Client: What surface does this antibody Fv cover on its target, a DUF4031 domain-containing protein?

Consultant: A patch of helices, strands and loops, where several arginines lie among small nonpolar residues and a few rings. The structures and binding outcomes here all come from a structure prediction model, not from measurement.

Client: The target sequence is: MTVYIDPPAWPGHGRMWSHLVSDASFDELHAFAARLGVPRRAFERDHYDIPEHRYADAVRAGAVEVGSREVVRLLRAAGLRRRKGRAQRRSS

The starting Fv is: VH: QVQLVQSGAEVKKPGASVKVSCKAFGYTFTDYYIHWVRQAPGQGLEWVGWIYPEAGYTNYAQKFQGRVTMTRDTSISTAYMELSRLRSDDTAVYYCARASPDDGGTTALLYWGQGTMVTVSS VL: DIQMTQSPSSVSASVGDRVTIACRASQSIDDLLNWYQQRPGKAPQLLIYAATKLQSGVPSRFSGSGSGTDFTLTINSLQPEDFATYYCQQGFSYPYTFGGGTKLEIK

Computed backbone of the complex, before any changes:
Amino acid sequence: MTVYIDPPAWPGHGRMWSHLVSDASFDELHAFAARLGVPRRAFERDHYDIPEHRYADAVRAGAVEVGSREVVRLLRAAGLRRRKGRAQRRSS
Amino acid sequence: QVQLVQSGAEVKKPGASVKVSCKAFGYTFTDYYIHWVRQAPGQGLEWVGWIYPEAGYTNYAQKFQGRVTMTRDTSISTAYMELSRLRSDDTAVYYCARASPDDGGTTALLYWGQGTMVTVSS
Amino acid sequence: DIQMTQSPSSVSASVGDRVTIACRASQSIDDLLNWYQQRPGKAPQLLIYAATKLQSGVPSRFSGSGSGTDFTLTINSLQPEDFATYYCQQGFSYPYTFGGGTKLEIK
């Protein structure tokens, strides 16, 4: 069971972001992120968005650094890849 | 309307413990970290730590490690902070706070409880 | 730990004045700097996040600038309700730390 992170190369909200994924389960991913202090709102279908300033914290906590193409491969191999679908109905 | 409501003021003797409560309203309690921040009289603000209510995970400032325990009861949407082996320099107002949902990763504390005065005196 | 140093520790000013408060971090914190206002006997209130972004409902006379280690809060055209203590806070790394505060008093 391993959690992986890609380089902070994805722009948003005026900063750069990484993807944090598990090769085992979403429950493991949620637990890992929660111990880092990363809010559940950062979860998007099959990964957490990690801001650049928290990247080093994730690596120190045991996330394995990988390339972005490997993130997709790892999710598919674990059966965790979630397709981008039609927008879900949302309550505000 | 997010609201955090804290327990009332406490007077304690040195060596005792205090447990402060923080009840959350107006949002899903388990979705957000609860931070604790204290302020000694006439002084600035000091971060104590956080609890993640869903799992009960905690993170404490090193200064408080070994003396602070943060817990929660999700059935009543309430977080607790307990500080043990109190000394006079623990006299402070203790705040619970929740981050903005839309702070771009900055951990900006948007919602604050009203504060709980803890006085430690012989 | 990242030390946050505010200056001045207090300032006296008149309604209508322009006031500038400085905050310095002991190391780079990028733009991960938040500003709070605290009125006597009240909890802090968020003014600015990410160094420059105004929190919803905060008057436009407040502005923030800076990145890295040096940050500034500016209040243009001071109003009577602005007499309070102001704190900066870094959200870059644990433990989160606050500046020592700047008390803004009426002259």

Consultant: We'll mark the binder's heavy and light chains H: and L:, and leave target residues unprefixed. Numbering runs sequentially along each chain. Each trial is built on and compared with the parent, the best design so far.

Client: What does H:G105R do in CDR-H3?

Consultant: The start has no reliable placement on the target, so the glycine's contacts are unknown. By the model, the variant is less likely to bind, and the start stays the parent. Its placement is also uncertain, so contacts can't explain the result.

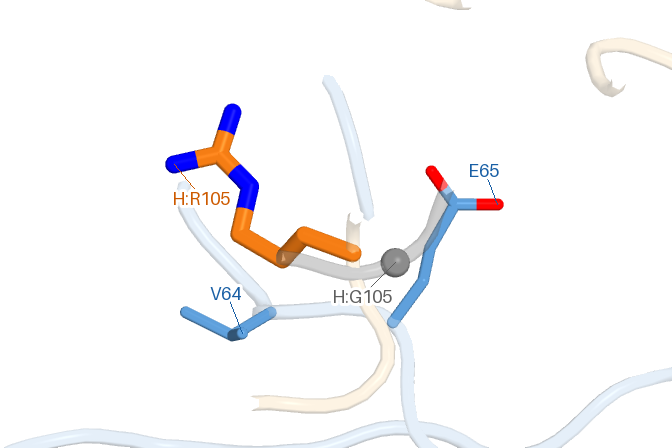
H:G105R near target V64 and E65, with the old binder laid onto the new pose, the old side chain gray, the new one orange and target residues blue. Here and below, any dashes link polar atoms that lie close in one sampled model; only those that persist from model to model count as bonds in the text.

Client: And L:L32Y, in CDR-L1?

Consultant: The leucine's partners are equally unknown. This variant is less likely to bind, by the model, and is dropped. It finds no dependable pose either, which leaves the cause open.

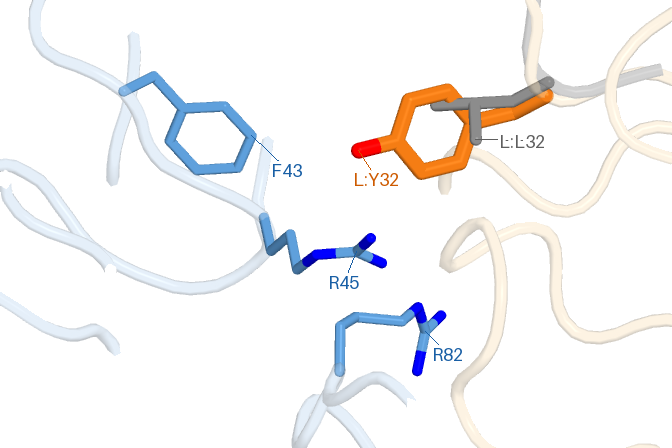
L:L32Y near target F43, R45 and R82, with the old binder laid onto the new pose.

Client: What about H:G105W?

Consultant: It replaces the same unplaced glycine. The model makes this design more likely to bind, and it becomes the parent. A defined pose appears, with the tryptophan against W17, V38, P39, A42, P51 and R54. Its broad ring probably covers nonpolar surface in a way that neither glycine nor arginine can.

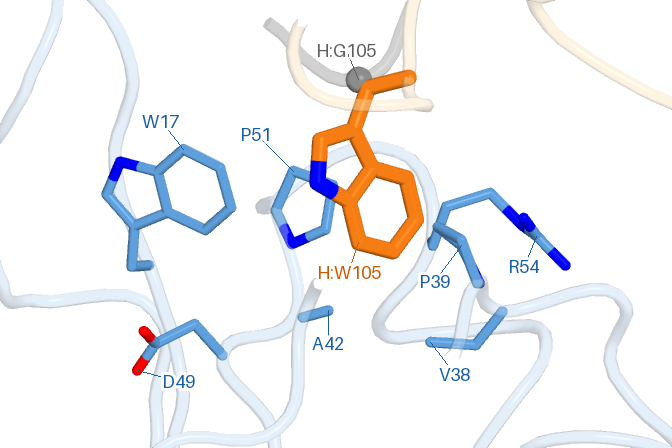
H:G105W with target W17, V38, P39, A42, P51 and R54.

Client: How does H:W50S fare together with H:D103L?

Consultant: H:W50 in CDR-H2 rests on G37, while H:D103 in CDR-H3 grazes R15. The pair is far less likely to bind, by the model, and is discarded. The pose becomes uncertain again. Losing a ring over glycine could matter, as could losing an acid near arginine, but the trial can't separate them.

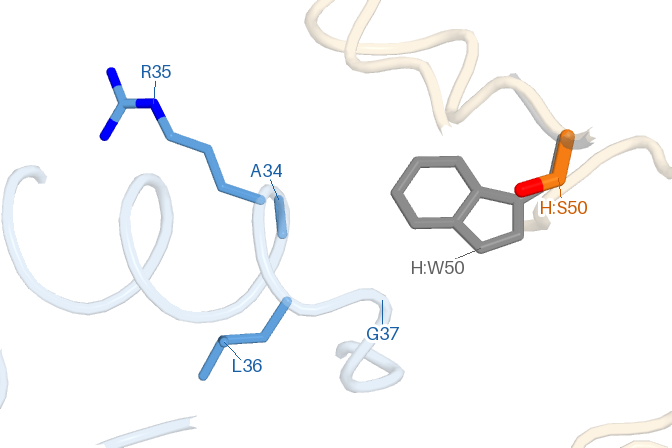
H:W50S laid onto the parent's pose, beside target A34, R35, L36 and G37.

Client: What happens with H:D102G?

Consultant: This CDR-H3 aspartate only brushes R41. With glycine, the design is less likely to bind in the model, so the parent stands. The glycine has no stable contact, H:Y57 loses its hydrogen bond to R35, and H:W105 leaves P39. Added flexibility may unsettle the loop.

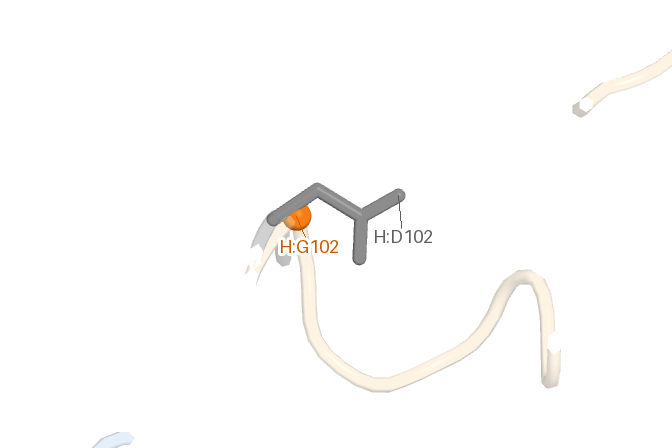
H:D102G, with no target residue close enough to draw.

Client: And H:S100V with H:G104Y, both in CDR-H3?

Consultant: H:S100 skims R41, and H:G104 skims P39 and R41. By the model, this design is far more likely to bind, and both mutations are carried forward. The valine still only skims R41, but the tyrosine lies against V38, P39 and A42 and hydrogen-bonds to the D49 backbone. H:W105 gives up V38, P39 and A42 and reaches H13, while H:Y32 gains R41 and H:Y33 gains P39. Two neighboring rings plausibly cover more surface than one, though neither mutation is tested alone.

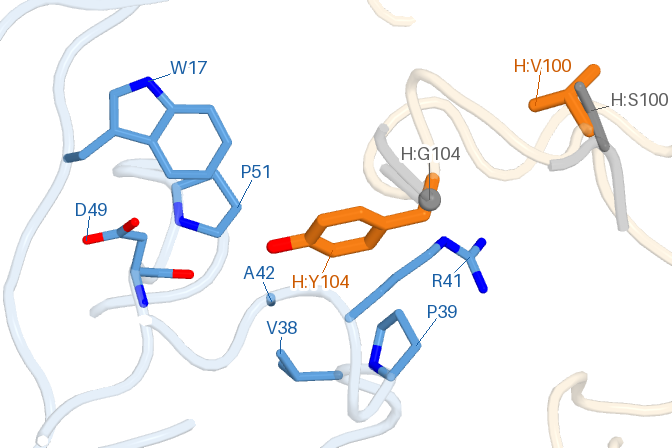
H:G104Y and H:S100V with target V38, P39, R41, A42 and D49.

Client: What comes of pairing H:Y33P with L:F92S?

Consultant: H:Y33 in CDR-H1 covers G37, V38 and P39 and hydrogen-bonds to the backbone of A34 and V38. L:F92 in CDR-L3 leans on H53. The variant is far less likely to bind, by the model, and isn't kept. Proline retains only G37, and serine hardly reaches H53. H:W50 picks up L36 and H:W105 trades H13 for H53, but the hydrogen bonds from H:Y57 to R35 and L:Y94 to L36 disappear. Removing two rings probably costs packing, in unknown shares.

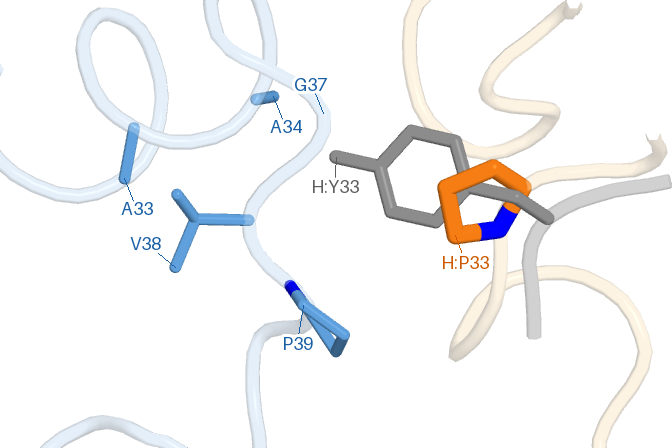
H:Y33P with target A33, A34, G37, V38 and P39.

Client: And H:Y33F alone?

Consultant: That removes the hydroxyl from the tyrosine bonded to the A34 and V38 backbone. The model finds it about as likely to bind, so the parent is unchanged. Phenylalanine still covers G37, V38 and P39, although L:Y94 loses a hydrogen bond to R54. The ring seems to matter more than the hydroxyl.

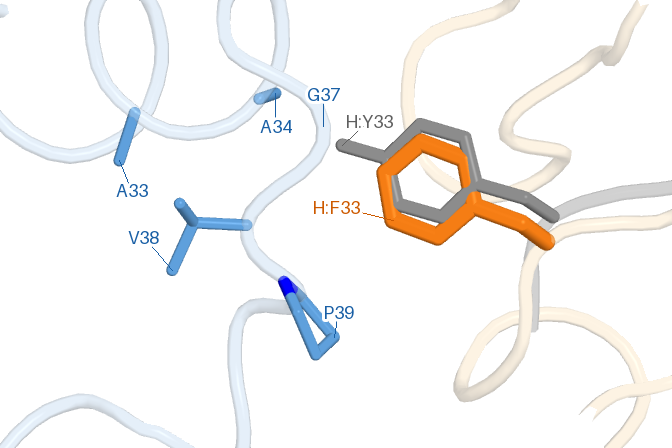
H:Y33F with target A33, A34, G37, V38 and P39.

Client: What does H:P101Y change?

Consultant: This CDR-H3 proline hydrogen-bonds to R41 through its backbone. Binding is about equally likely, by the model, and proline stays. Tyrosine keeps the bond, and both it and H:Y104 press against R41. However, H:Y32 leaves R41, H:Y104 leaves V38, and L:Y94 loses its bond to R54. Gains and losses may cancel.

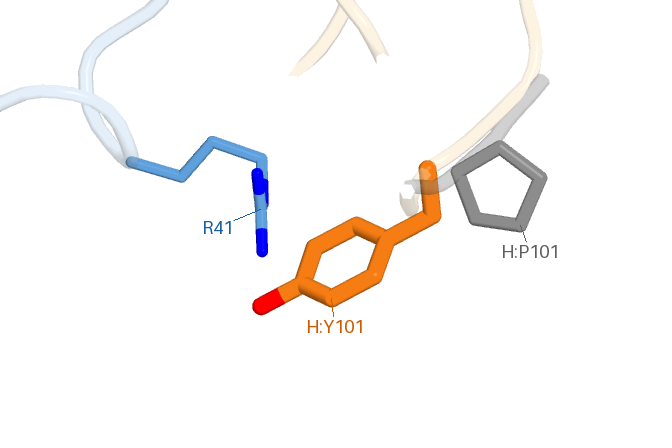
H:P101Y with target R41.

Client: How about H:Y32W, in CDR-H1?

Consultant: The tyrosine lies along R41. By the model, the variant is about as likely to bind as the parent, which remains in place. Tryptophan lies along R41 too, suggesting that either large ring suits the arginine. The H:Y104 contact with V38 and the L:Y94 bond to R54 drop out at little apparent cost.

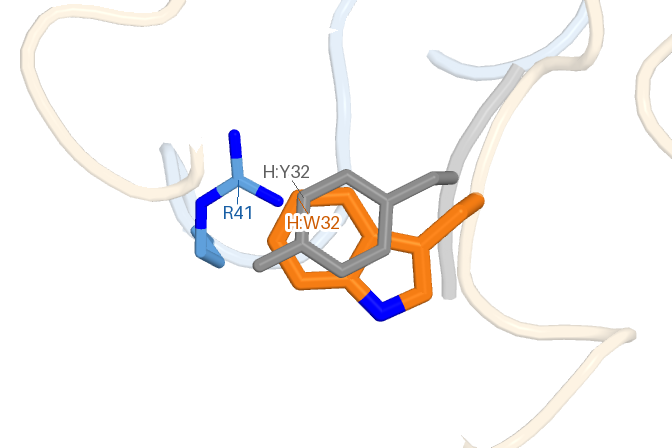
H:Y32W with target R41.

Client: What about H:Y33G with H:Y104N?

Consultant: H:Y33 covers G37 through P39, H:Y104 covers V38, P39 and A42, and both hydrogen-bond to target backbone. The model makes this design far less likely to bind, and it is set aside. No reliable pose remains. Stripping both rings from around P39 probably removes a central grip, though their separate contributions are unresolved.

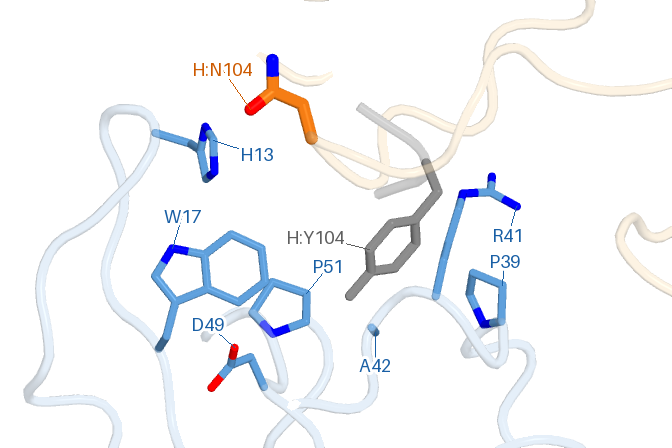
H:Y104N laid onto the parent's pose, near target W17, P39, R41, A42 and D49.

Client: And L:G91S, in CDR-L3?

Consultant: The glycine makes only glancing contact with H53. With serine, the design is more likely to bind, by the model, and becomes the parent. The backbones of L:S91 and L:F92 now hydrogen-bond to R54, which gives up its bond to L:Y94. Since the new bonds use backbone, serine may work by favoring a loop shape that receives the arginine.

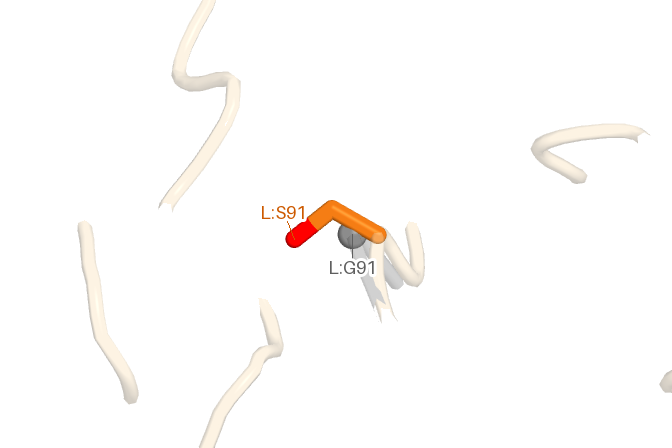
L:G91S, with no target residue close enough to draw.

Client: What does L:Y94M do in that loop?

Consultant: The tyrosine rests against R54 and hydrogen-bonds to the L36 backbone. The variant comes out less likely to bind in the model, so tyrosine stays. Methionine just brushes L36. It probably falls short because it offers neither a flat ring for the arginine nor a hydroxyl for the backbone.

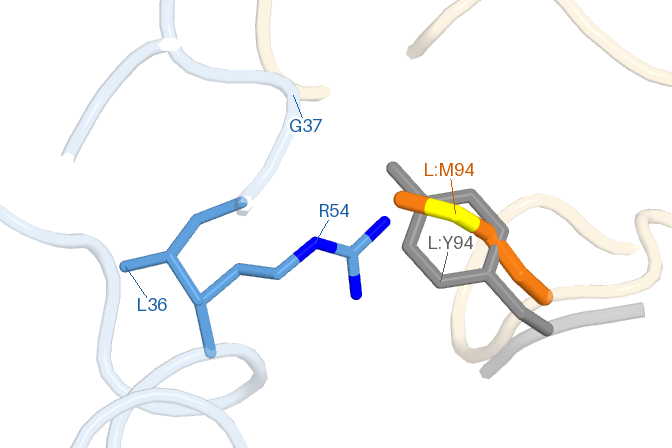
L:Y94M with target L36, G37 and R54.

Client: How do H:Y32H and L:F92L fare together?

Consultant: H:Y32 lies along R41, while L:F92 contacts H53 and bonds to R54 through its backbone. By the model, the pair is less likely to bind, and neither is kept. Histidine hydrogen-bonds to R41, and leucine preserves both of the phenylalanine's contacts. H:Y33 gains A34 and H:Y104 gains W17, but H:D31 loses its backbone bond to R41, and H:Y52 loses P39 and its bond to the R40 backbone. Those losses may explain the result, but can't be assigned to either mutation.

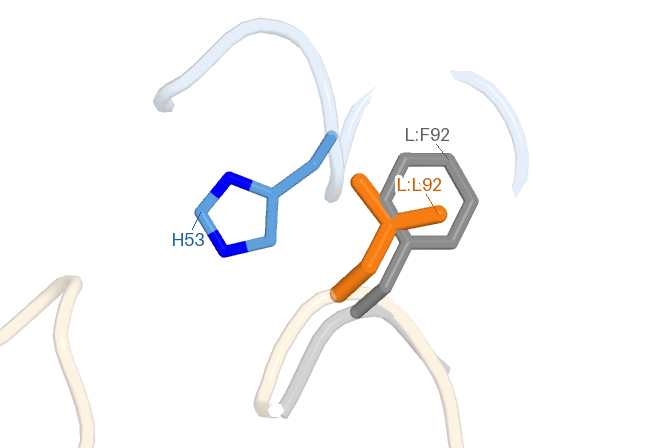
L:F92L with target H53.

Client: And H:Y52T, in CDR-H2?

Consultant: The tyrosine sits against A34 and P39 and hydrogen-bonds to the R40 backbone. This design is far less likely to bind, by the model, and is dropped. Threonine scarcely reaches A34. H:V100 gains a backbone bond to R41, but H:Y33 loses its packing against V38 and L:Y94 its bond to L36. A short side chain apparently can't span this surface, and the effects reach the light chain.

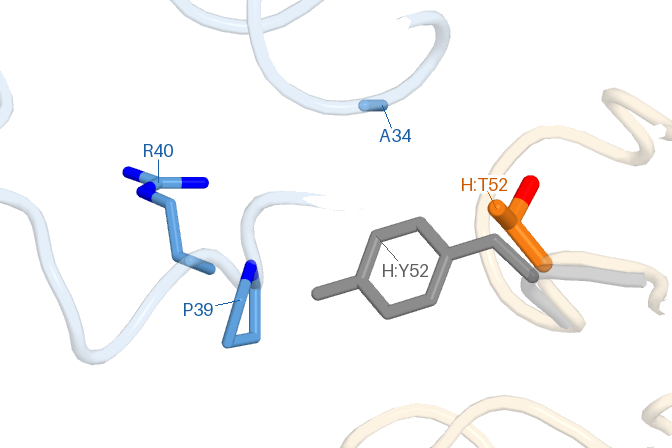
H:Y52T with target A34, P39 and R40.

Client: What about H:V100E?

Consultant: The valine touches R41 only lightly. The model rates the variant less likely to bind, so valine stays. Glutamate finds no lasting partner. H:D102 forms a salt bridge with R41 and H:Y104 gains W17, but H:D31 and H:Y32 lose R41, and H:Y52 loses P39. The added charge may disrupt the arrangement around R41.

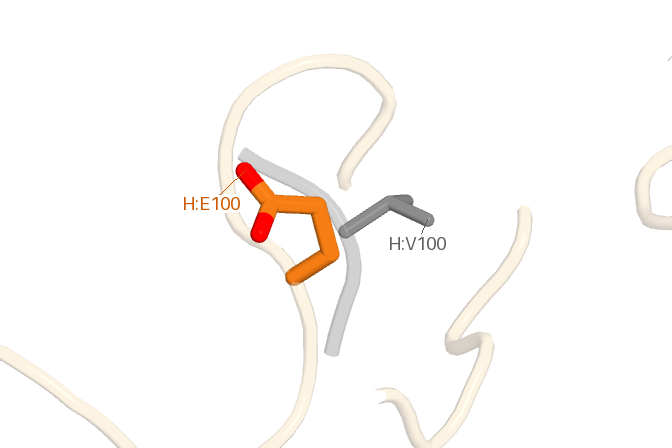
H:V100E, with no target residue close enough to draw.

Client: Which design ranks highest overall?

Consultant: The one carrying H:S100V, H:G104Y, H:W105 in place of glycine, and L:G91S. By the model, it is far more likely to bind than the start, and its interface is confidently predicted.

Its sequence is: VH: QVQLVQSGAEVKKPGASVKVSCKAFGYTFTDYYIHWVRQAPGQGLEWVGWIYPEAGYTNYAQKFQGRVTMTRDTSISTAYMELSRLRSDDTAVYYCARAVPDDYWTTALLYWGQGTMVTVSS VL: DIQMTQSPSSVSASVGDRVTIACRASQSIDDLLNWYQQRPGKAPQLLIYAATKLQSGVPSRFSGSGSGTDFTLTINSLQPEDFATYYCQQSFSYPYTFGGGTKLEIK

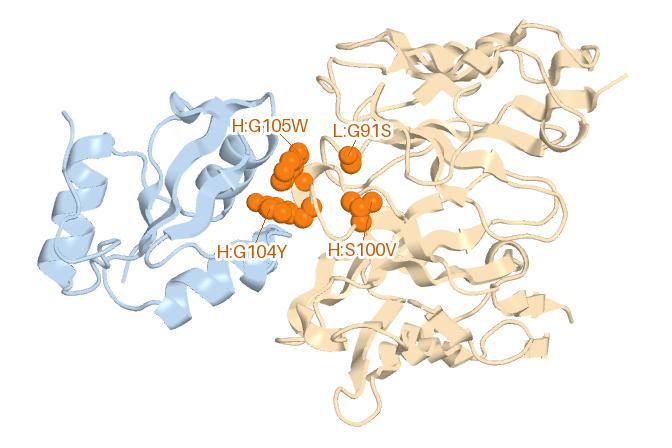
The whole final complex, with the target pale blue, the binder pale orange and side chains that differ from the start as orange spheres.

Client: So what does this target want from a binder?

Consultant: The predictions favor aromatic rings around the loop from G37 to P39 and its flanking helices: H:Y33, where phenylalanine also serves, H:W50, H:Y52 and H:Y104, with H:Y57 along A31, A34 and R35. Beside them, they favor tryptophan at H:105, covering H13, R15, W17 and P51.

R41 and R54 are held by rings and hydrogen bonds, many from the binder's backbone. R41 takes tyrosine or tryptophan at H:32, plus the backbones of H:D31 and H:P101. R54 takes L:Y94, L:Y96 and the backbones of L:S91 and L:F92, while L:L32 and L:F92 cover H53. Salt bridges join H:E54 to R40 and L:D31 to R15, though no trial tests them.

The predictions disfavor replacing the interface rings with small or flexible side chains, and placing glycine at H:102 or arginine at H:105. They also disfavor glutamate at H:100, so a nearby arginine is not enough reason to add an acid.